# Reading a minibinder interface: DUF4240 domain-containing protein

Our target is a DUF4240 domain-containing protein.

Target sequence: MGTKNNNRLFYTCSLIEYIGRQQKRSRKEVTDFLGKERIARIYEYADVFHCEPIEKVAYEFSEECKIEEGNFDNVSECHYKIPDYWDIGEVYERLIEDSYSDDEILEGLWEVYHSWIDQCISNFNTDFYYQPRDYIAVCYKKGEVL

Starting minibinder sequence: QKEKKSEKYLKKRAKFIEQLLEMIFIMSKRYFKFLAVESENLTPEQIEKKIQQYFEDLKPKFYWLRARAEEILEKEMQ

Predicted starting complex, target first:
Amino acid sequence: MGTKNNNRLFYTCSLIEYIGRQQKRSRKEVTDFLGKERIARIYEYADVFHCEPIEKVAYEFSEECKIEEGNFDNVSECHYKIPDYWDIGEVYERLIEDSYSDDEILEGLWEVYHSWIDQCISNFNTDFYYQPRDYIAVCYKKGEVL
Amino acid sequence: QKEKKSEKYLKKRAKFIEQLLEMIFIMSKRYFKFLAVESENLTPEQIEKKIQQYFEDLKPKFYWLRARAEEILEKEMQ
């Protein structure tokens, strides 16, 4: 149940993270630049996009969506080991999967990235993104860090 | 001079260990409170399995904490 969706969701969230790091944009902003329709296409055709180097895919979407460099640079502000973009993509993927049913995945993606929890996951100077997935999901459901 | 450096070094290492342990306790407090309170529908076996998994995942958290503590120690030695 959801094995193929998991891989596609993982890729989609990892691509959003990659673009955000390269363009110095919050991941909420990245989803705003991409828009719901383009995110849906990335999710549906993730296996095709995964055939290309992620830096090429990210560059092409950044140019197409005119994602100019911003001022959100959580990588440069991190005082510790910087997590790989794919590790952060997995955090968002797991949260969406744990909080929304399979037929709600794209709406769940949008809601998570537009929620308060996006800033918590993107703060690499805290332990929040390292917490187990069941803890993060309950925080999201309750609307607060426990 | 060398013994004074060694004594100062040992005190800093003791502080480093205390800070590392405190950071581990802080990280764990949130999750164990969650298990004790928010996961009321879990069987004892399920809780034990989650605790075991938490400790298996502790290595990446330990490296994060160690890196922080080493940074503090290096700044104090400058």

Every structure and binding outcome we will look at is a computational prediction, not a measurement.

## 1. Candidate F34L

We begin with F34L, aromatic to aliphatic in the binder's first helix. The parent sequence, meaning our best design so far, has no reliable docked position, so we cannot say what F34 touches. Against the target, this candidate is predicted to be a worse binder than the parent. Its placement is also uncertain, leaving no contacts to explain why.

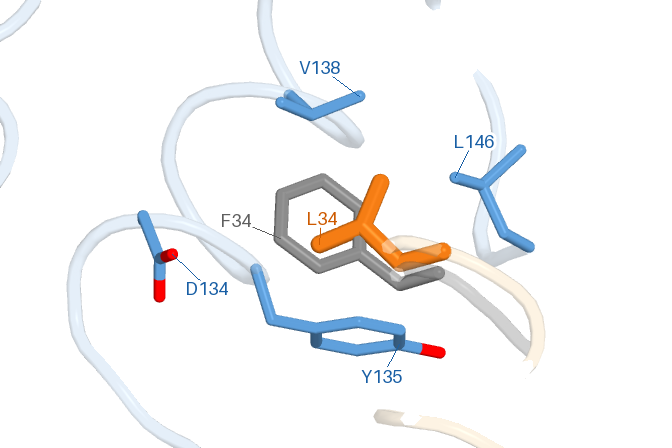
F34L near target D134, Y135, V138 and L146, with the old side chain gray, the new one orange and target residues blue. Each close-up shows one of several predicted models, with close polar atoms joined by dashes; some don't hold up in repeat predictions, and the text doesn't count them.

## 2. Candidate K50R

Over in the second helix, K50R keeps the positive charge at a position with no known partner. Predicted affinity, compared with the parent sequence, is lower. Arginine gives us no trustworthy complex either, so the cause stays open.

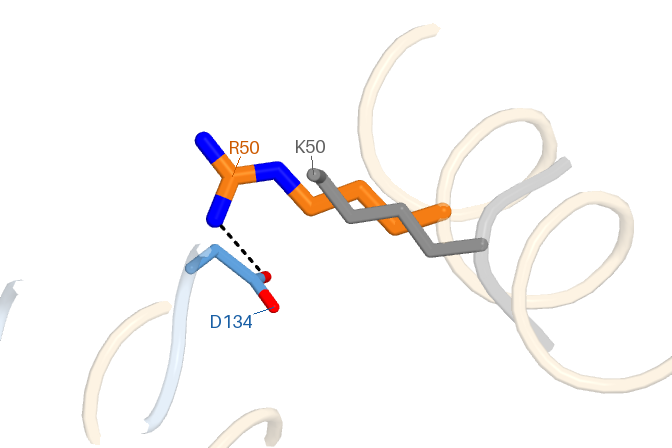
K50R beside target D134.

## 3. Candidate E71D

E71D shortens an acidic side chain late in the second helix, again without established contacts. The binder carrying it shows essentially no change in predicted affinity. Docking remains unresolved, and we keep the parent sequence.

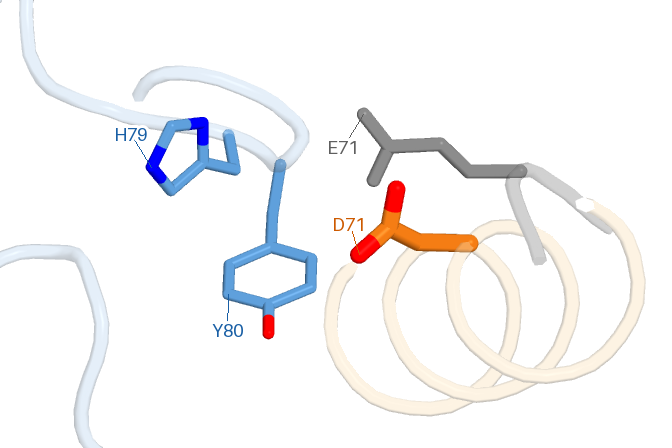
E71D near target H79 and Y80.

## 4. Candidate Y31T/F34Y/K61E

Now we shrink Y31, add a hydroxyl to F34 and reverse the charge of K61 in the second helix. None has a dependable target partner. In terms of predicted binding, this is a step backward from the parent sequence. With the complex still uncertain, we cannot single out a cause.

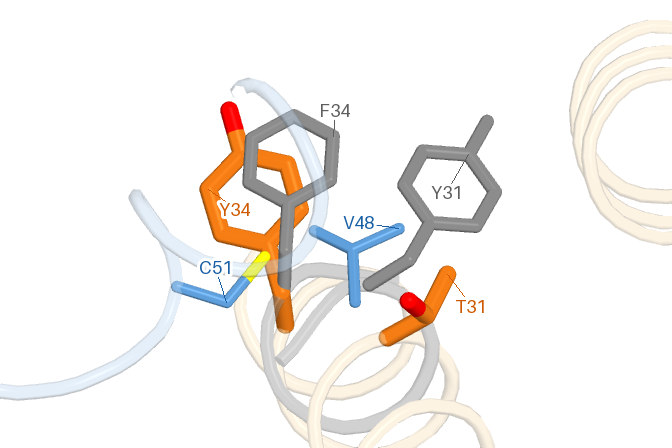
Y31T and F34Y with target V48 and C51, the old binder laid onto the new pose.

## 5. Candidate Y31R/F34V/E38S

Here the first helix exchanges two aromatics and an acid, all with unknown contacts, for arginine, valine and serine. The model makes this a poorer binder than the parent sequence. Losing aromatic surface might matter, but there is no settled interface to support that idea.

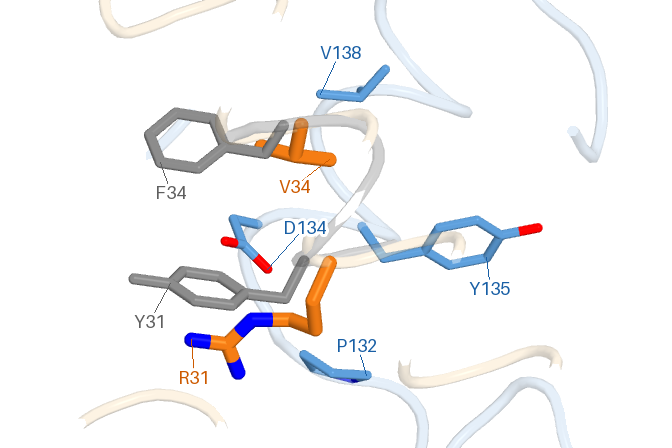
F34V and Y31R with target P132, D134, Y135 and V138, the old binder laid onto the new pose.

## 6. Candidate F34W

What about a larger ring? F34W puts tryptophan at the same unplaced position. Computed affinity comes out below that of the parent sequence, and placement remains doubtful. Smaller, larger and more polar replacements have all appeared in weaker candidates, hinting at a preference for phenylalanine.

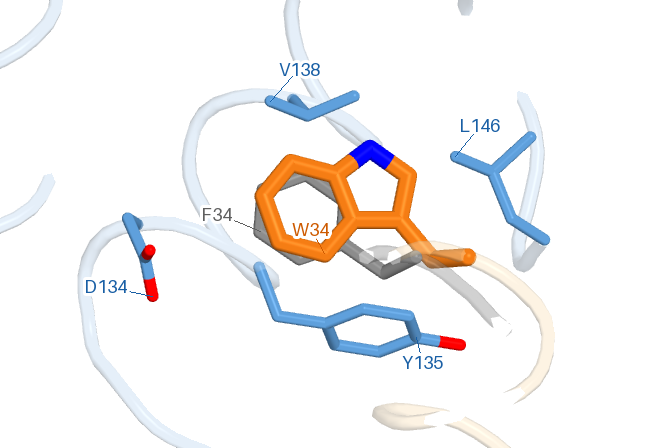
F34W near target D134, Y135, V138 and L146.

## 7. Candidate R30I

R30I makes a positive first-helix residue, whose partners we cannot yet see, hydrophobic. Relative to the parent sequence, we get a predicted loss of affinity. The charge may be useful, though this unsettled model cannot show us how.

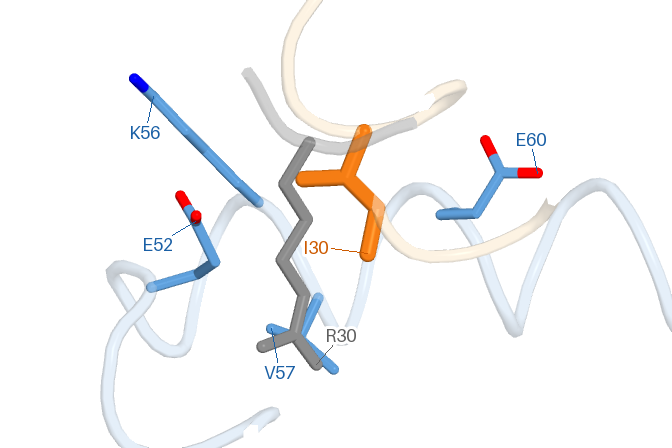
R30I with target E52, K56, V57 and E60, the old binder laid onto the new pose.

## 8. Candidate Q19M/M27I

Staying in the first helix, we replace polar Q19 with methionine and flexible M27 with branched isoleucine. Neither original residue has reliable contacts. For predicted binding, the pair is a setback. No convincing complex emerges to explain it, and our parent sequence is still the starting design.

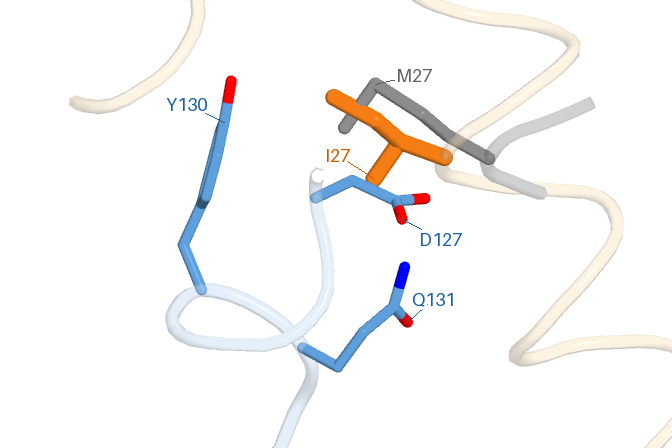
M27I near target D127, Y130 and Q131.

## 9. Candidate I17E/M27I/R68G

This time M27I comes with an acid at position 17 in the first helix and a glycine at 68 in the second, all at positions without defined contacts. The candidate is predicted to bind the target better than the parent sequence, and it becomes our new parent.

Now we have an interface to read. Binder I27 packs against target D127 and Y130, G68 just grazes target K81, and E17 makes no consistent contact. Isoleucine plausibly suits the tyrosine ring, while removing R68 may relieve repulsion from K81. But M27I also appeared in the previous, weaker candidate, and nothing here isolates any one mutation.

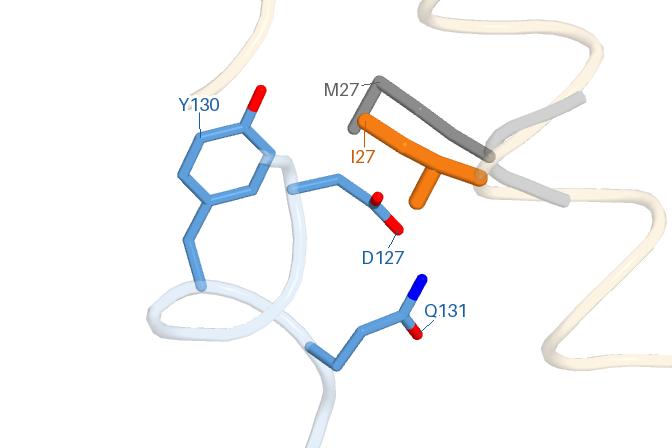
M27I beside target D127, Y130 and Q131.

## 10. Candidate Y31R

Binder Y31, in the first helix, lies against target P132, D134 and Y135 and hydrogen-bonds to D134. We change it to arginine. Predicted affinity is far lower than for the parent sequence, and the binder no longer docks reliably. You might expect arginine to suit an aspartate, but its charge apparently cannot replace a ring that packs while presenting a hydroxyl.

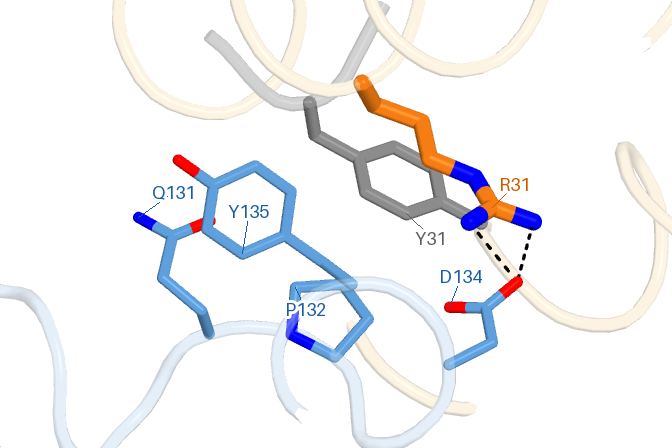
Y31R with target Q131, P132, D134 and Y135.

## 11. Candidate M23L/Y54F

Binder M23, in the first helix, rests on target Y80, and binder Y54, in the second, rests on target P132. We make them leucine and phenylalanine. Compared with the parent sequence, this binder shows a large gain in predicted affinity, so both mutations go forward.

L23 keeps Y80 and also reaches target D127 and Y130. F54 stays on P132, and binder L65 picks up packing against Y80. Leucine may seat the helices more snugly against the target's tyrosines, and proline offers a nonpolar surface that needs no hydroxyl. We cannot divide the credit between the two mutations.

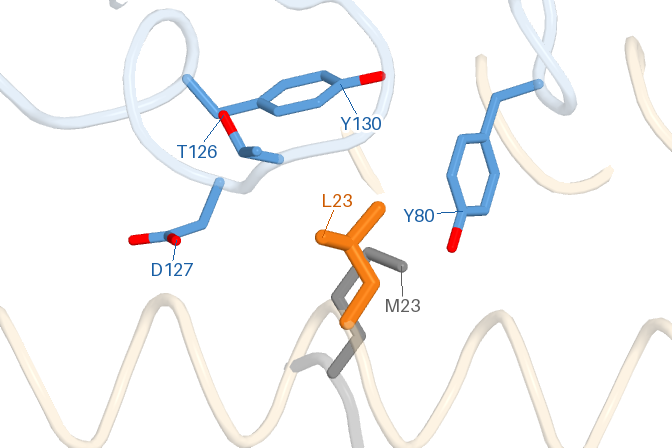
M23L among target Y80, T126, D127 and Y130.

## 12. Candidate L23F/Y31F/W64M

Here we enlarge L23, which touches target Y80, D127 and Y130, and remove the Y31 hydroxyl at target D134. Methionine also replaces second-helix W64, which covers target K81, I82, P83 and Y130. In predicted binding, this is a long step backward from the parent sequence. The defined binding arrangement disappears. Crowding at 23, a missing hydrogen bond and the loss of tryptophan's broad face could each contribute.

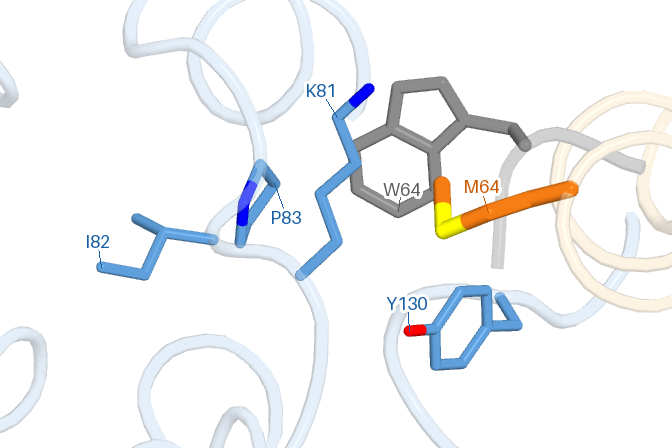
W64M with target K81, I82, P83 and Y130, the variant laid onto the earlier design's pose.

## 13. Candidate Y31S

Y31S retains a hydroxyl but drops the ring that meets target P132, D134 and Y135. This is predicted to be a much worse binder than the parent sequence, and we cannot place it with confidence. Serine is probably too short to reach D134 or cover its neighbours. Together with arginine, it suggests that polarity without the ring is insufficient.

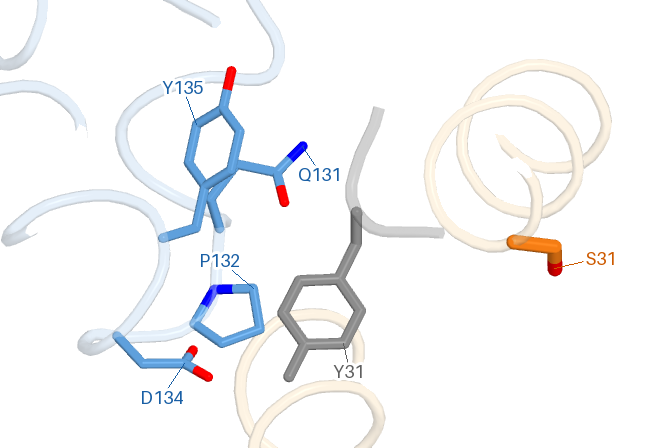
Y31S with target Q131, P132, D134 and Y135, the variant laid onto the earlier design's pose.

## 14. Candidate K50R/L65V

In the second helix, K50 forms a salt bridge with target D134, and L65 packs against target Y80 and Y130. We substitute arginine and valine. Modelled affinity falls far below that of the parent sequence, and docking becomes uncertain. Valine has less reach and favors helices less, while arginine changes the geometry of the charge. K50R alone also ranked lower in the starting design, so either mutation could be responsible.

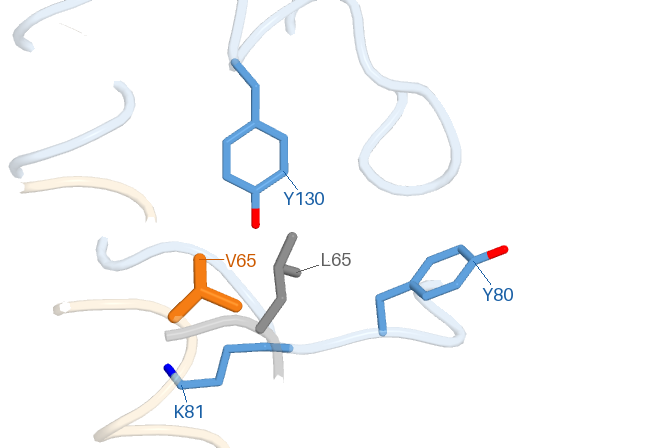
L65V near target Y80, K81 and Y130.

## 15. Candidate F34L

We return to F34L, now that we can see binder F34 against target D134, Y135, V138 and L146. Next to the parent sequence, the candidate shows a loss of predicted affinity. Leucine keeps the contacts with Y135, V138 and L146 but loses D134, and binder E38 now sits near that aspartate. Less complete packing and repulsion between the acids are plausible reasons.

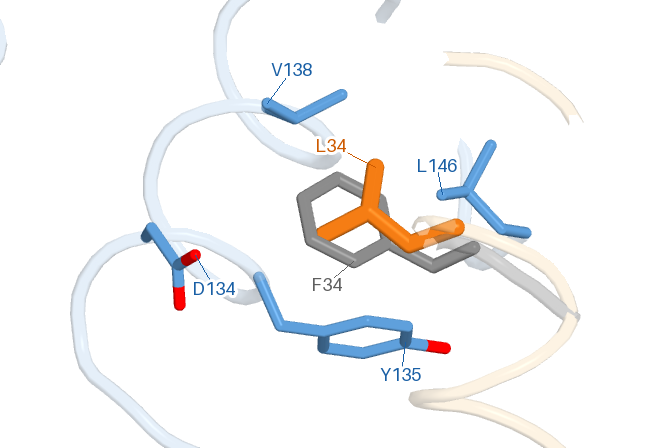
F34L against target D134, Y135, V138 and L146.

## 16. Candidate E18Q/E40G/I72P

First-helix residues E18 and E40 have no stable target contacts, while second-helix I72 only brushes target H79, Y80 and K81. They become glutamine, glycine and proline. For predicted binding, this is a major setback from the parent sequence.

None of the new residues holds a contact, and binder L65 loses target Y80. Proline lacks the backbone hydrogen a helix needs, so it may disturb the segment carrying L65. Glycine could loosen the first helix as well.

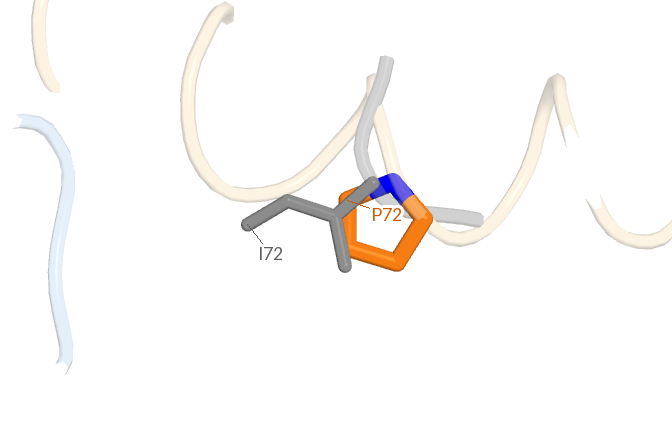
I72P, with the old binder laid onto the new pose and no target residue close enough to draw.

## 17. Candidate Q19M

Binder Q19, in the first helix, makes only glancing contact with target Y80. We try methionine, this time alone. The candidate is predicted to be a better binder than the parent sequence, and we carry it forward.

M19 packs against Y80, and its flexible, sulfur-containing side chain probably suits the ring better than a polar amide does. Recall that Q19M/M27I ranked lower in the starting design. The benefit may depend on an interface that already holds position 19 beside Y80.

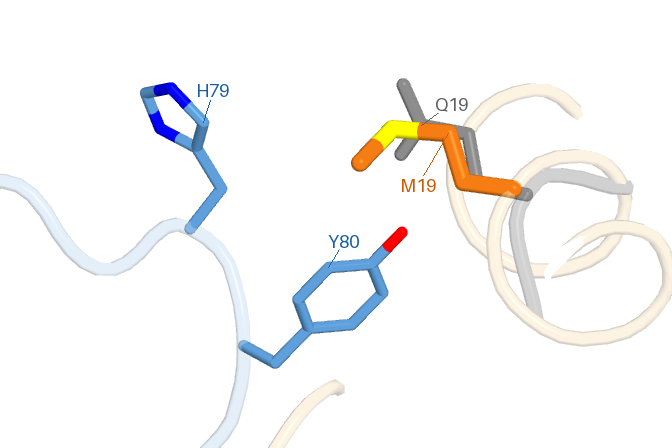
Q19M near target H79 and Y80.

## 18. Candidate L23F/R30K/L65M

Binder L23 meets target Y80, D127 and Y130, R30 packs against and salt-bridges target D127, and L65 touches target Y80 and Y130. We substitute phenylalanine, lysine and methionine. Predicted affinity is far lower than for the parent sequence.

F23 keeps both tyrosines but exchanges D127 for target T126. K30 preserves the salt bridge and adds target Y135, while M65 retains only Y130. The fit around Y80 may suffer. Both candidates containing L23F fare badly, although neither isolates it.

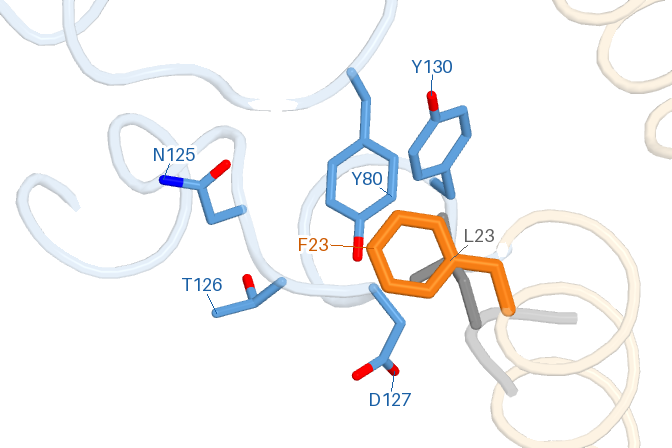
L23F among target Y80, N125, T126, D127 and Y130.

## What this target wants

Our best design is candidate 17, which carries I17E/Q19M/M23L/M27I/Y54F/R68G. It is predicted to bind far better than the starting design, with a confidently modelled interface.

Final sequence: QKEKKSEKYLKKRAKFEEMLLELIFIISKRYFKFLAVESENLTPEQIEKKIQQFFEDLKPKFYWLRAGAEEILEKEMQ

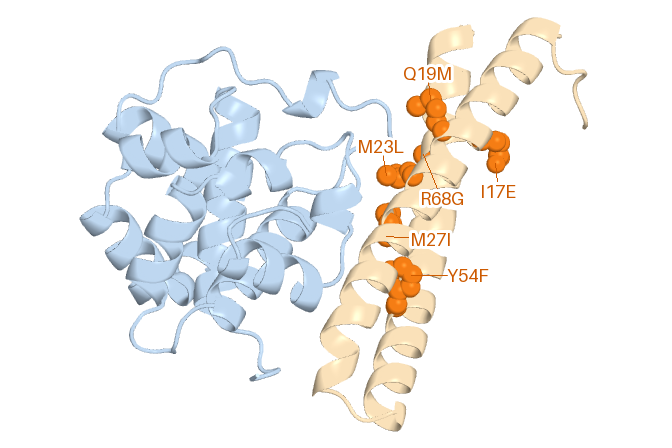
The final complex, with the target pale blue, the binder pale orange and side chains that differ from the start as orange spheres.

The predictions favor nonpolar, nonaromatic side chains around the target's Y80 and Y130. Binder M19, L23, L65 and I72 gather on Y80, while L23, I27 and L65 meet Y130. Binder I26 and I27 pack against target D127, and I27 also makes a backbone hydrogen bond with target Q131.

On the neighbouring surfaces, the favored design uses aromatics. Binder Y31 has the clearest support, packing around target P132 and Y135 while hydrogen-bonding to D134. Binder F34 covers target Y135, V138 and L146, F54 rests on P132, and W64 spans the target loop from K81 to P83. Positive charges complete the interface, with binder R30 paired to target D127 and K50 to target D134.

So what do the predictions discourage? Most directly, they argue against losing the ring at 31, replacing phenylalanine at 34, and making R30 hydrophobic or K50 an arginine, although those last two were isolated only before the binder docked reliably. Combined mutations also caution against phenylalanine at 23, replacing W64 or L65, and putting helix breakers near the interface, particularly proline at 72. That caution has an exception in our own G68, and it comes with a broader lesson: a mutation's predicted value depends on the design around it.